Engineer: Which surface of the target does the binder cover?

Analyst: A patch of helix, strand and loop on a bacterial Rrf2 family transcriptional regulator, mixing arginines with hydrophobic side chains. All structures and outcomes here come from computer prediction, not measurement.

Engineer: The target is: MMEFSRQADYAVRAIVELSHRPEGELLHSSEIACNQDIPERYLPTIIRTLARAGIIRTFRGSHGGVSLTNPPADITLREVVEAIDGPLLMNRCQLQPGECRRDNGDKCDIHDFWENLAQDILNELEGVDFSELANAVSL

The starting antibody Fv, with heavy chain (HC) and light chain (LC) each numbered sequentially, is: VH: QVQLQESGPGLVAPSQSLSITCTVSGFSLTDYIVNWVRQPPGKGLEWLGMIGTIGITVYNSALKSRLSISKDNSKSQVFLKMNSLHTDDTARYYCARYDDGGFDYWGQGTTVTVSS VL: DIVLTQSPASLSASVGETVTITCRASGNMNNEVAWYQQKQGKSPQLLVYYASNLADGVPSRFSGSGSGTQYSLKINSLQPDDFGSYYCQHSNLTYTFGGGTKLEIK

The first round takes HC isoleucine 54 to valine, HC isoleucine 56 to methionine and LC serine 91 to glycine. Is tighter binding predicted?

Analyst: Residues without a chain label will be the target's. HC Ile54, in CDR-H2, rests on Ala53, Glu79 and Ala83, HC Ile56 on Ile55 and Glu79, and LC Ser91 has no lasting contact. Yes, much tighter binding is predicted, making this our reference, the best design so far. HC Val54 lies against Glu79, Glu82 and Ala83, its backbone hydrogen-bonding to Arg78, while HC Met56 reaches further, adding Asn70 and Ile75. Some HC contacts with Arg52 disappear. The loop probably seats better, though no single substitution can be credited.

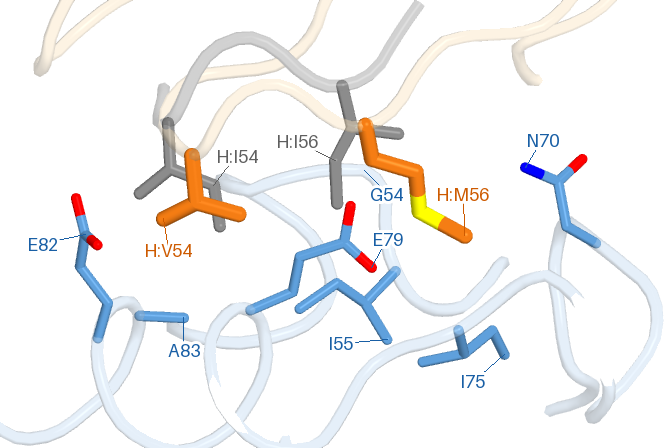
HC isoleucine 54 to valine and isoleucine 56 to methionine near Ile55, Ile75 and Glu79, with old side chains gray, new ones orange and target residues blue. The close-ups each come from a single predicted structure, whose polar contacts are dashed; the discussion ignores those that don't recur across predictions.

Engineer: Is LC asparagine 92 to isoleucine better, worse or the same?

Analyst: LC Asn92, in CDR-L3, leans on Arg57, hydrogen-bonds to it through its own backbone, and also bonds to the Thr58 backbone. Far worse, the prediction says, with no reliable placement of the binder. Isoleucine lacks the amide that likely anchors this loop to the strand.

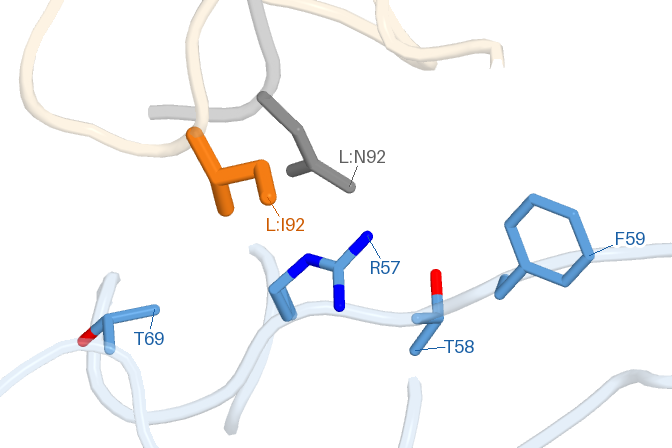
LC asparagine 92 to isoleucine beside Arg57, Thr58 and Phe59.

Engineer: Would HC threonine 57 to tyrosine, HC aspartate 100 to asparagine and LC tyrosine 50 to glutamate tighten or loosen the grip?

Analyst: HC Thr57's backbone bonds to Asn70, HC Asp100 forms a salt bridge with Arg60, and LC Tyr50 lies against that arginine. They are predicted to loosen it greatly. HC Tyr57 keeps the backbone bond, HC Asn100 loses contact, and LC Glu50 takes over the salt bridge. Moving the charge may not repay losing the ring.

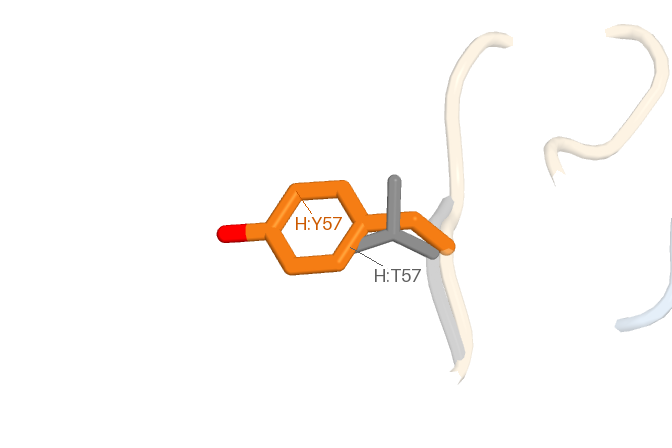
HC threonine 57 to tyrosine, with no target residue near enough to draw.

Engineer: What is the net effect of HC threonine 53 to arginine, HC methionine 56 to glycine and LC threonine 94 to valine?

Analyst: HC Thr53 sits on Ala53, HC Met56 spans Ile55, Asn70, Ile75 and Glu79, and LC Thr94 grazes Arg57. A large predicted loss, with no dependable pose. Removing methionine's packing and adding positive charge near Arg52 are both plausible causes.

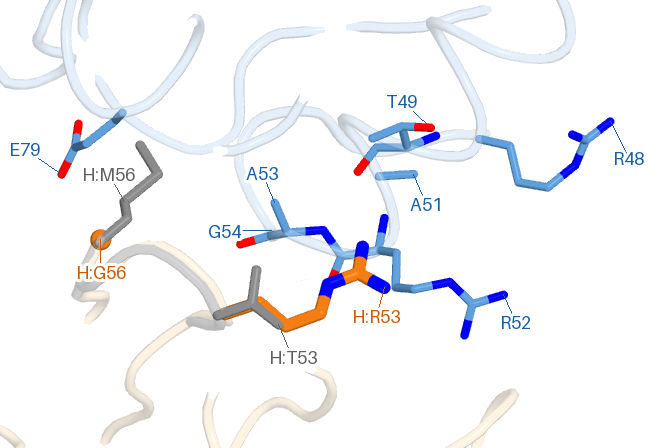
HC methionine 56 to glycine and threonine 53 to arginine, overlaid on the earlier pose near Arg52, Ala53 and Glu79.

Engineer: Tell me whether LC glutamate 32 to aspartate affects binding.

Analyst: LC Glu32, in CDR-L1, rests against Phe59. It seems to: predicted binding weakens sharply, and the docking becomes uncertain. The charge is unchanged, so the shorter reach may be responsible.

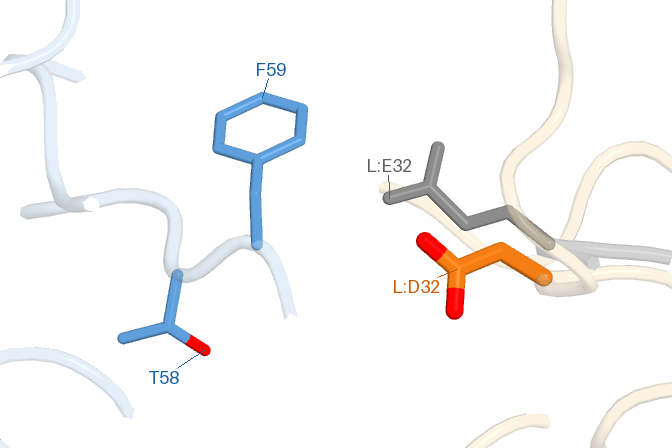
LC glutamate 32 to aspartate, overlaid on the earlier pose beside Thr58 and Phe59.

Engineer: Does HC isoleucine 33 to leucine bind more tightly than the reference?

Analyst: HC Ile33, in CDR-H1, only brushes Arg52, Ala53 and Gly54. No, modelled binding is much weaker. Leucine does settle against Arg52, so the contacts don't explain the loss.

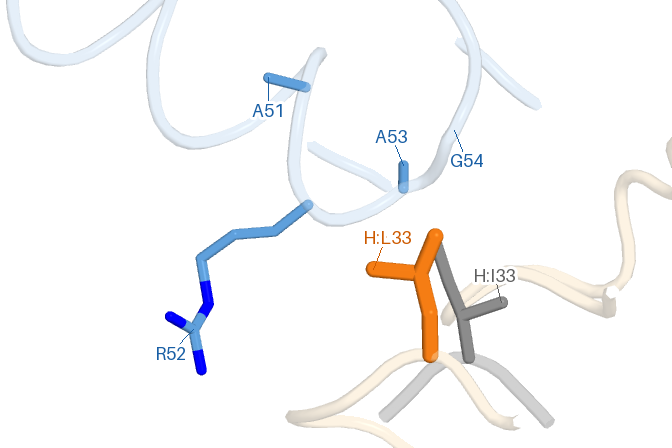
HC isoleucine 33 to leucine near Arg52, Ala53 and Gly54.

Engineer: How does LC glutamate 32 to leucine compare?

Analyst: Again the original contact is with Phe59. It is predicted to be far worse, without a trustworthy pose. Leucine might seem suited to an aromatic neighbour, but this and the aspartate result suggest the position needs glutamate's length and polar tip together.

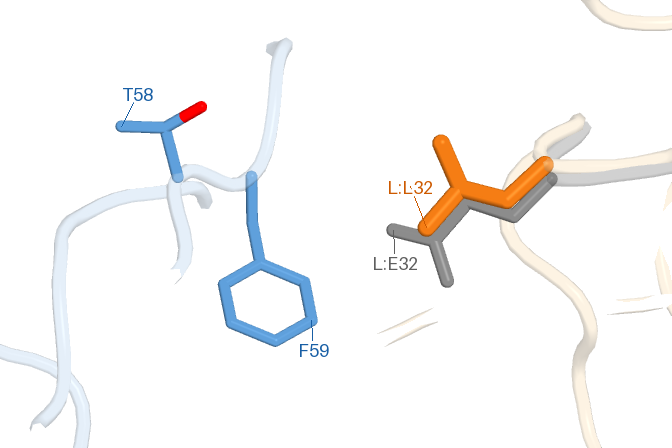
LC glutamate 32 to leucine, overlaid on the earlier pose next to Thr58 and Phe59.

Engineer: What would HC valine 54 to arginine do to the grip?

Analyst: HC Val54 nestles against Glu79, Glu82 and Ala83, with its backbone bonded to Arg78. The expected grip loosens greatly, and no clear pose emerges. Despite the nearby glutamates, arginine is probably too long for this close approach to the helix.

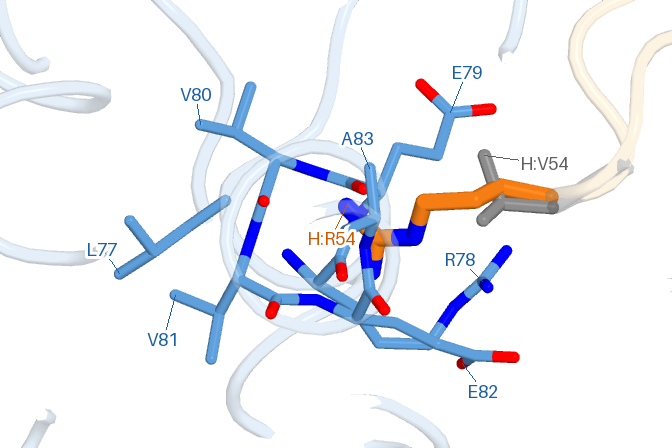
HC valine 54 to arginine, overlaid on the earlier pose by Arg78, Glu79, Glu82 and Ala83.

Engineer: And the net effect of HC isoleucine 33 to leucine, HC glycine 52 to alanine and LC asparagine 92 to histidine?

Analyst: HC Ile33 skims Arg52 through Gly54, HC Gly52 skims Ala53, and LC Asn92 holds Arg57 and Thr58. A large computed loss, leaving the binder's position unresolved. The leucine is already harmful alone, so this says little about the others.

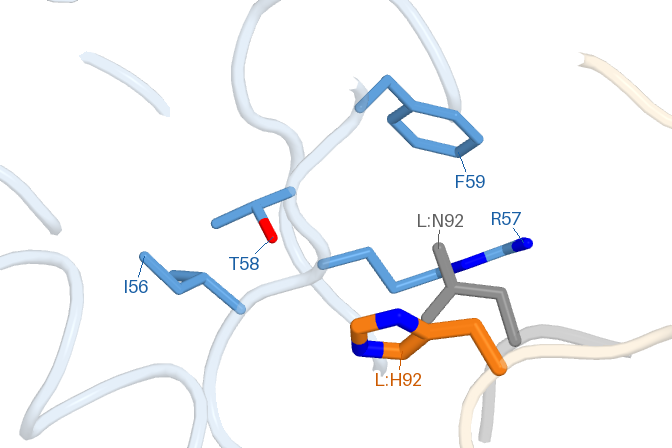
LC asparagine 92 to histidine beside Arg57, Thr58 and Phe59.

Engineer: Do HC isoleucine 33 to glutamine, threonine 53 to glutamine and valine 54 to lysine affect binding?

Analyst: HC Ile33 and HC Thr53 lie by Ala53, and HC Val54 against the Glu79 helix. They seem to: predicted binding falls steeply. The binder adopts another pose, with HC Gln33 bonding to the Arg52 backbone, HC Gln53 to the Thr49 backbone, and HC Lys54 lying on Ile84, Asp85 and Gly86. The longer side chains may not fit the previous seat.

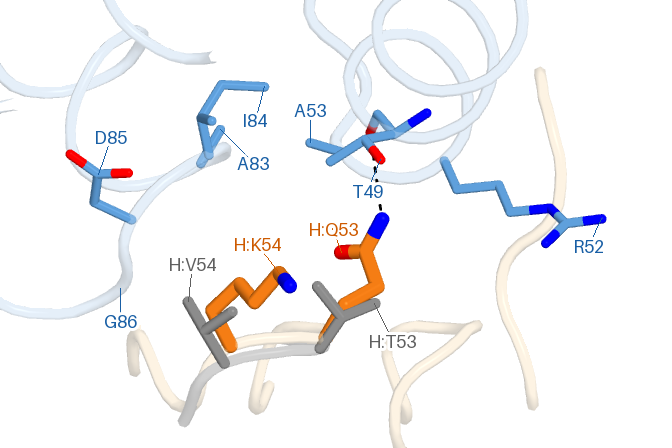
HC valine 54 to lysine and threonine 53 to glutamine near Thr49, Arg52 and Asp85, with the old binder overlaid on the new pose.

Engineer: Is binding tighter with LC asparagine 92 to aspartate, leucine 93 to lysine and threonine 94 to proline?

Analyst: All three meet Arg57, LC Thr94 only lightly. LC Asn92 also bonds to Thr58, and LC Leu93 covers Gly54 and Thr69. No, it is predicted to be far weaker, with no credible docking. Aspartate loses a hydrogen-bond donor, lysine may repel Arg57, and proline may distort the loop.

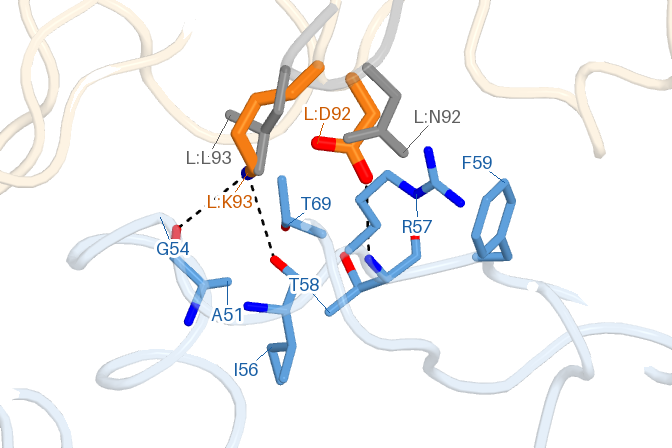
LC leucine 93 to lysine and asparagine 92 to aspartate near Arg57, Thr58 and Thr69.

Engineer: Is LC tyrosine 50 to asparagine better, worse or the same?

Analyst: LC Tyr50, in CDR-L2, lies along Arg60. Much worse, by prediction. Asparagine scarcely reaches the arginine, which likely prefers a broad aromatic face.

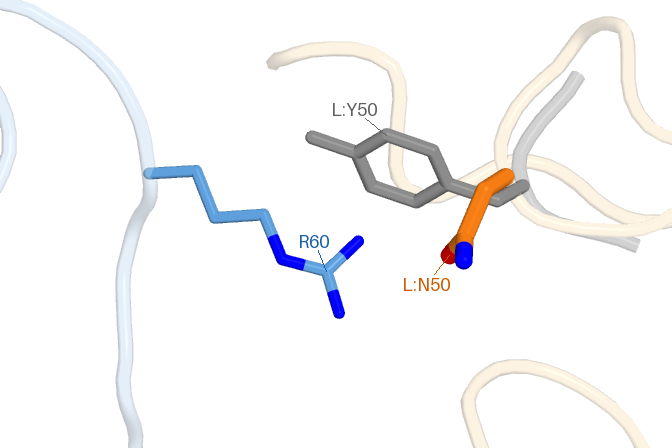
LC tyrosine 50 to asparagine beside Arg60.

Engineer: Would HC valine 58 to tyrosine, LC tyrosine 50 to glutamine and LC leucine 93 to threonine tighten or loosen the grip?

Analyst: HC Val58 grazes Thr69 and Asn70, LC Tyr50 meets Arg60, and LC Leu93 covers Gly54, Arg57 and Thr69. They loosen the modelled grip considerably. HC Tyr58 rests on Thr69 and bonds to Asn70 and the Gly54 backbone, and LC Gln50 bonds to Arg60. But LC Thr93 makes only faint contact, and HC Val54 loses Arg78 and Glu79 as HC contacts with Arg52 return. The new bonds apparently cannot offset that shift.

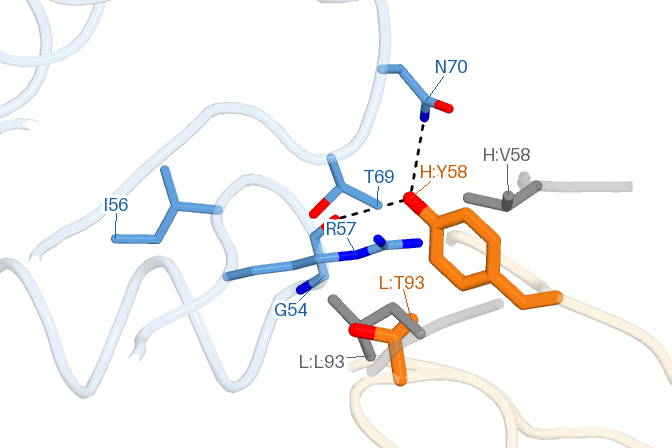
LC leucine 93 to threonine and HC valine 58 to tyrosine near Gly54, Arg57, Thr69 and Asn70.

Engineer: What is the net effect of HC threonine 57 to glycine?

Analyst: HC Thr57 bonds to Asn70 through its backbone. A net gain is predicted, and this becomes the reference. Glycine keeps that bond, while HC Val58 settles on Thr69, framework HC Lys64 forms a salt bridge with Asp74, and LC Thr94 hydrogen-bonds to Arg57. A more flexible backbone may let these residues approach.

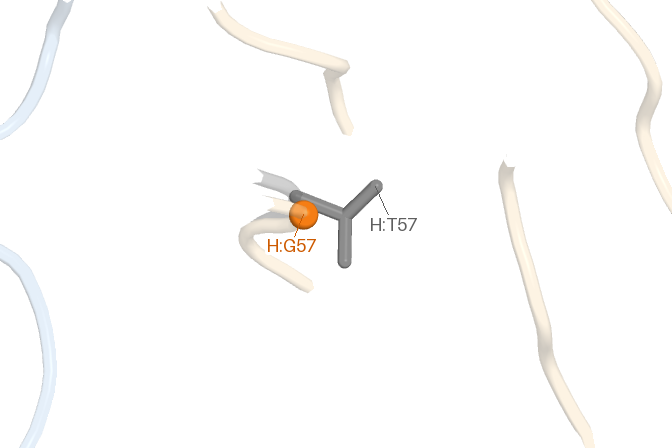
HC threonine 57 to glycine, with no target residue within drawing range.

Engineer: Tell me whether LC asparagine 30 to arginine, asparagine 92 to leucine and leucine 93 to isoleucine affect binding.

Analyst: LC Asn30 brushes Phe59 and Arg60, LC Asn92 holds Arg57 and Thr58, and LC Leu93 rests on Gly54 and Thr69. They appear to: computed binding weakens greatly, with no settled pose. Losing the LC Asn92 amide could suffice, as the earlier isoleucine there suggests.

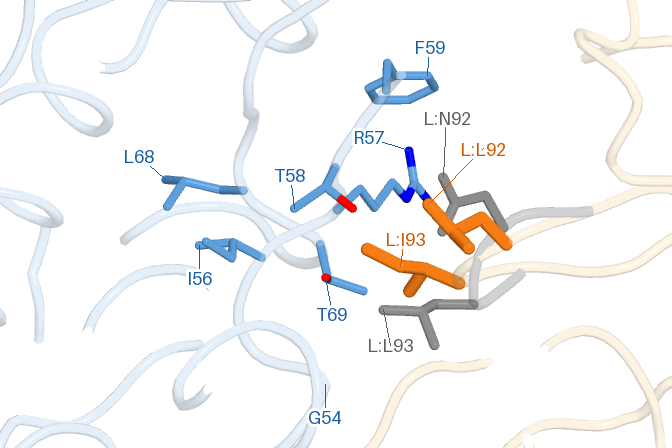
LC leucine 93 to isoleucine and asparagine 92 to leucine, overlaid on the earlier pose near Arg57, Thr58 and Thr69.

Engineer: Do HC aspartate 31 to asparagine, HC isoleucine 33 to aspartate and LC leucine 93 to phenylalanine give tighter binding?

Analyst: Both HC residues lightly touch Arg52, HC Ile33 also Ala53 and Gly54, while LC Leu93 sits on Gly54 and Thr69. No, predicted binding is far weaker, and the placement is unreliable. Phenylalanine may crowd the site, or losing HC Ile33 may again be costly.

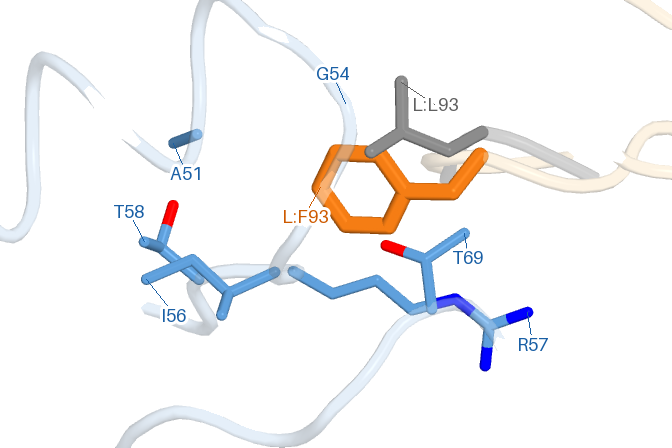
LC leucine 93 to phenylalanine, overlaid on the earlier pose near Gly54, Arg57 and Thr69.

Engineer: Which design is best overall?

Analyst: The one carrying HC Val54, HC Met56, HC Gly57 and LC Gly91. It has a confidently modelled interface and is predicted to bind far better than the start.

Its sequence is: VH: QVQLQESGPGLVAPSQSLSITCTVSGFSLTDYIVNWVRQPPGKGLEWLGMIGTVGMGVYNSALKSRLSISKDNSKSQVFLKMNSLHTDDTARYYCARYDDGGFDYWGQGTTVTVSS VL: DIVLTQSPASLSASVGETVTITCRASGNMNNEVAWYQQKQGKSPQLLVYYASNLADGVPSRFSGSGSGTQYSLKINSLQPDDFGSYYCQHGNLTYTFGGGTKLEIK

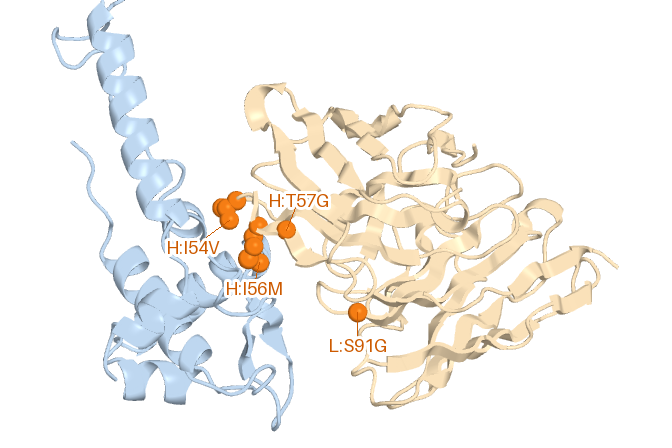
The whole final complex, with the target pale blue, the binder pale orange and side chains that differ from the start as orange spheres.

Engineer: What does this target want from a binder?

Analyst: The predictions favor a close-fitting CDR-H2: compact HC Val54 against the Glu79 helix, long hydrophobic HC Met56 reaching Ile55 and Ile75, and HC Gly57 with its backbone bonded to Asn70. HC Thr53 on Ala53, HC Val58 on Thr69 and HC Lys64 opposite Asp74 support it. Across the interface, they favor LC Asn92's amide at Arg57 and Thr58, LC Leu93 over Gly54 and Thr69, LC Thr94's hydroxyl near Arg57, LC Glu32 against Phe59 and LC Tyr50's ring on Arg60.

They disfavor long basic side chains at HC position 54, hydrophobic replacements for LC Asn92, losing the LC Tyr50 ring, and even conservative substitutions at LC Glu32 or HC Ile33. Extra hydrogen bonds or salt bridges are not enough when the existing fit suffers.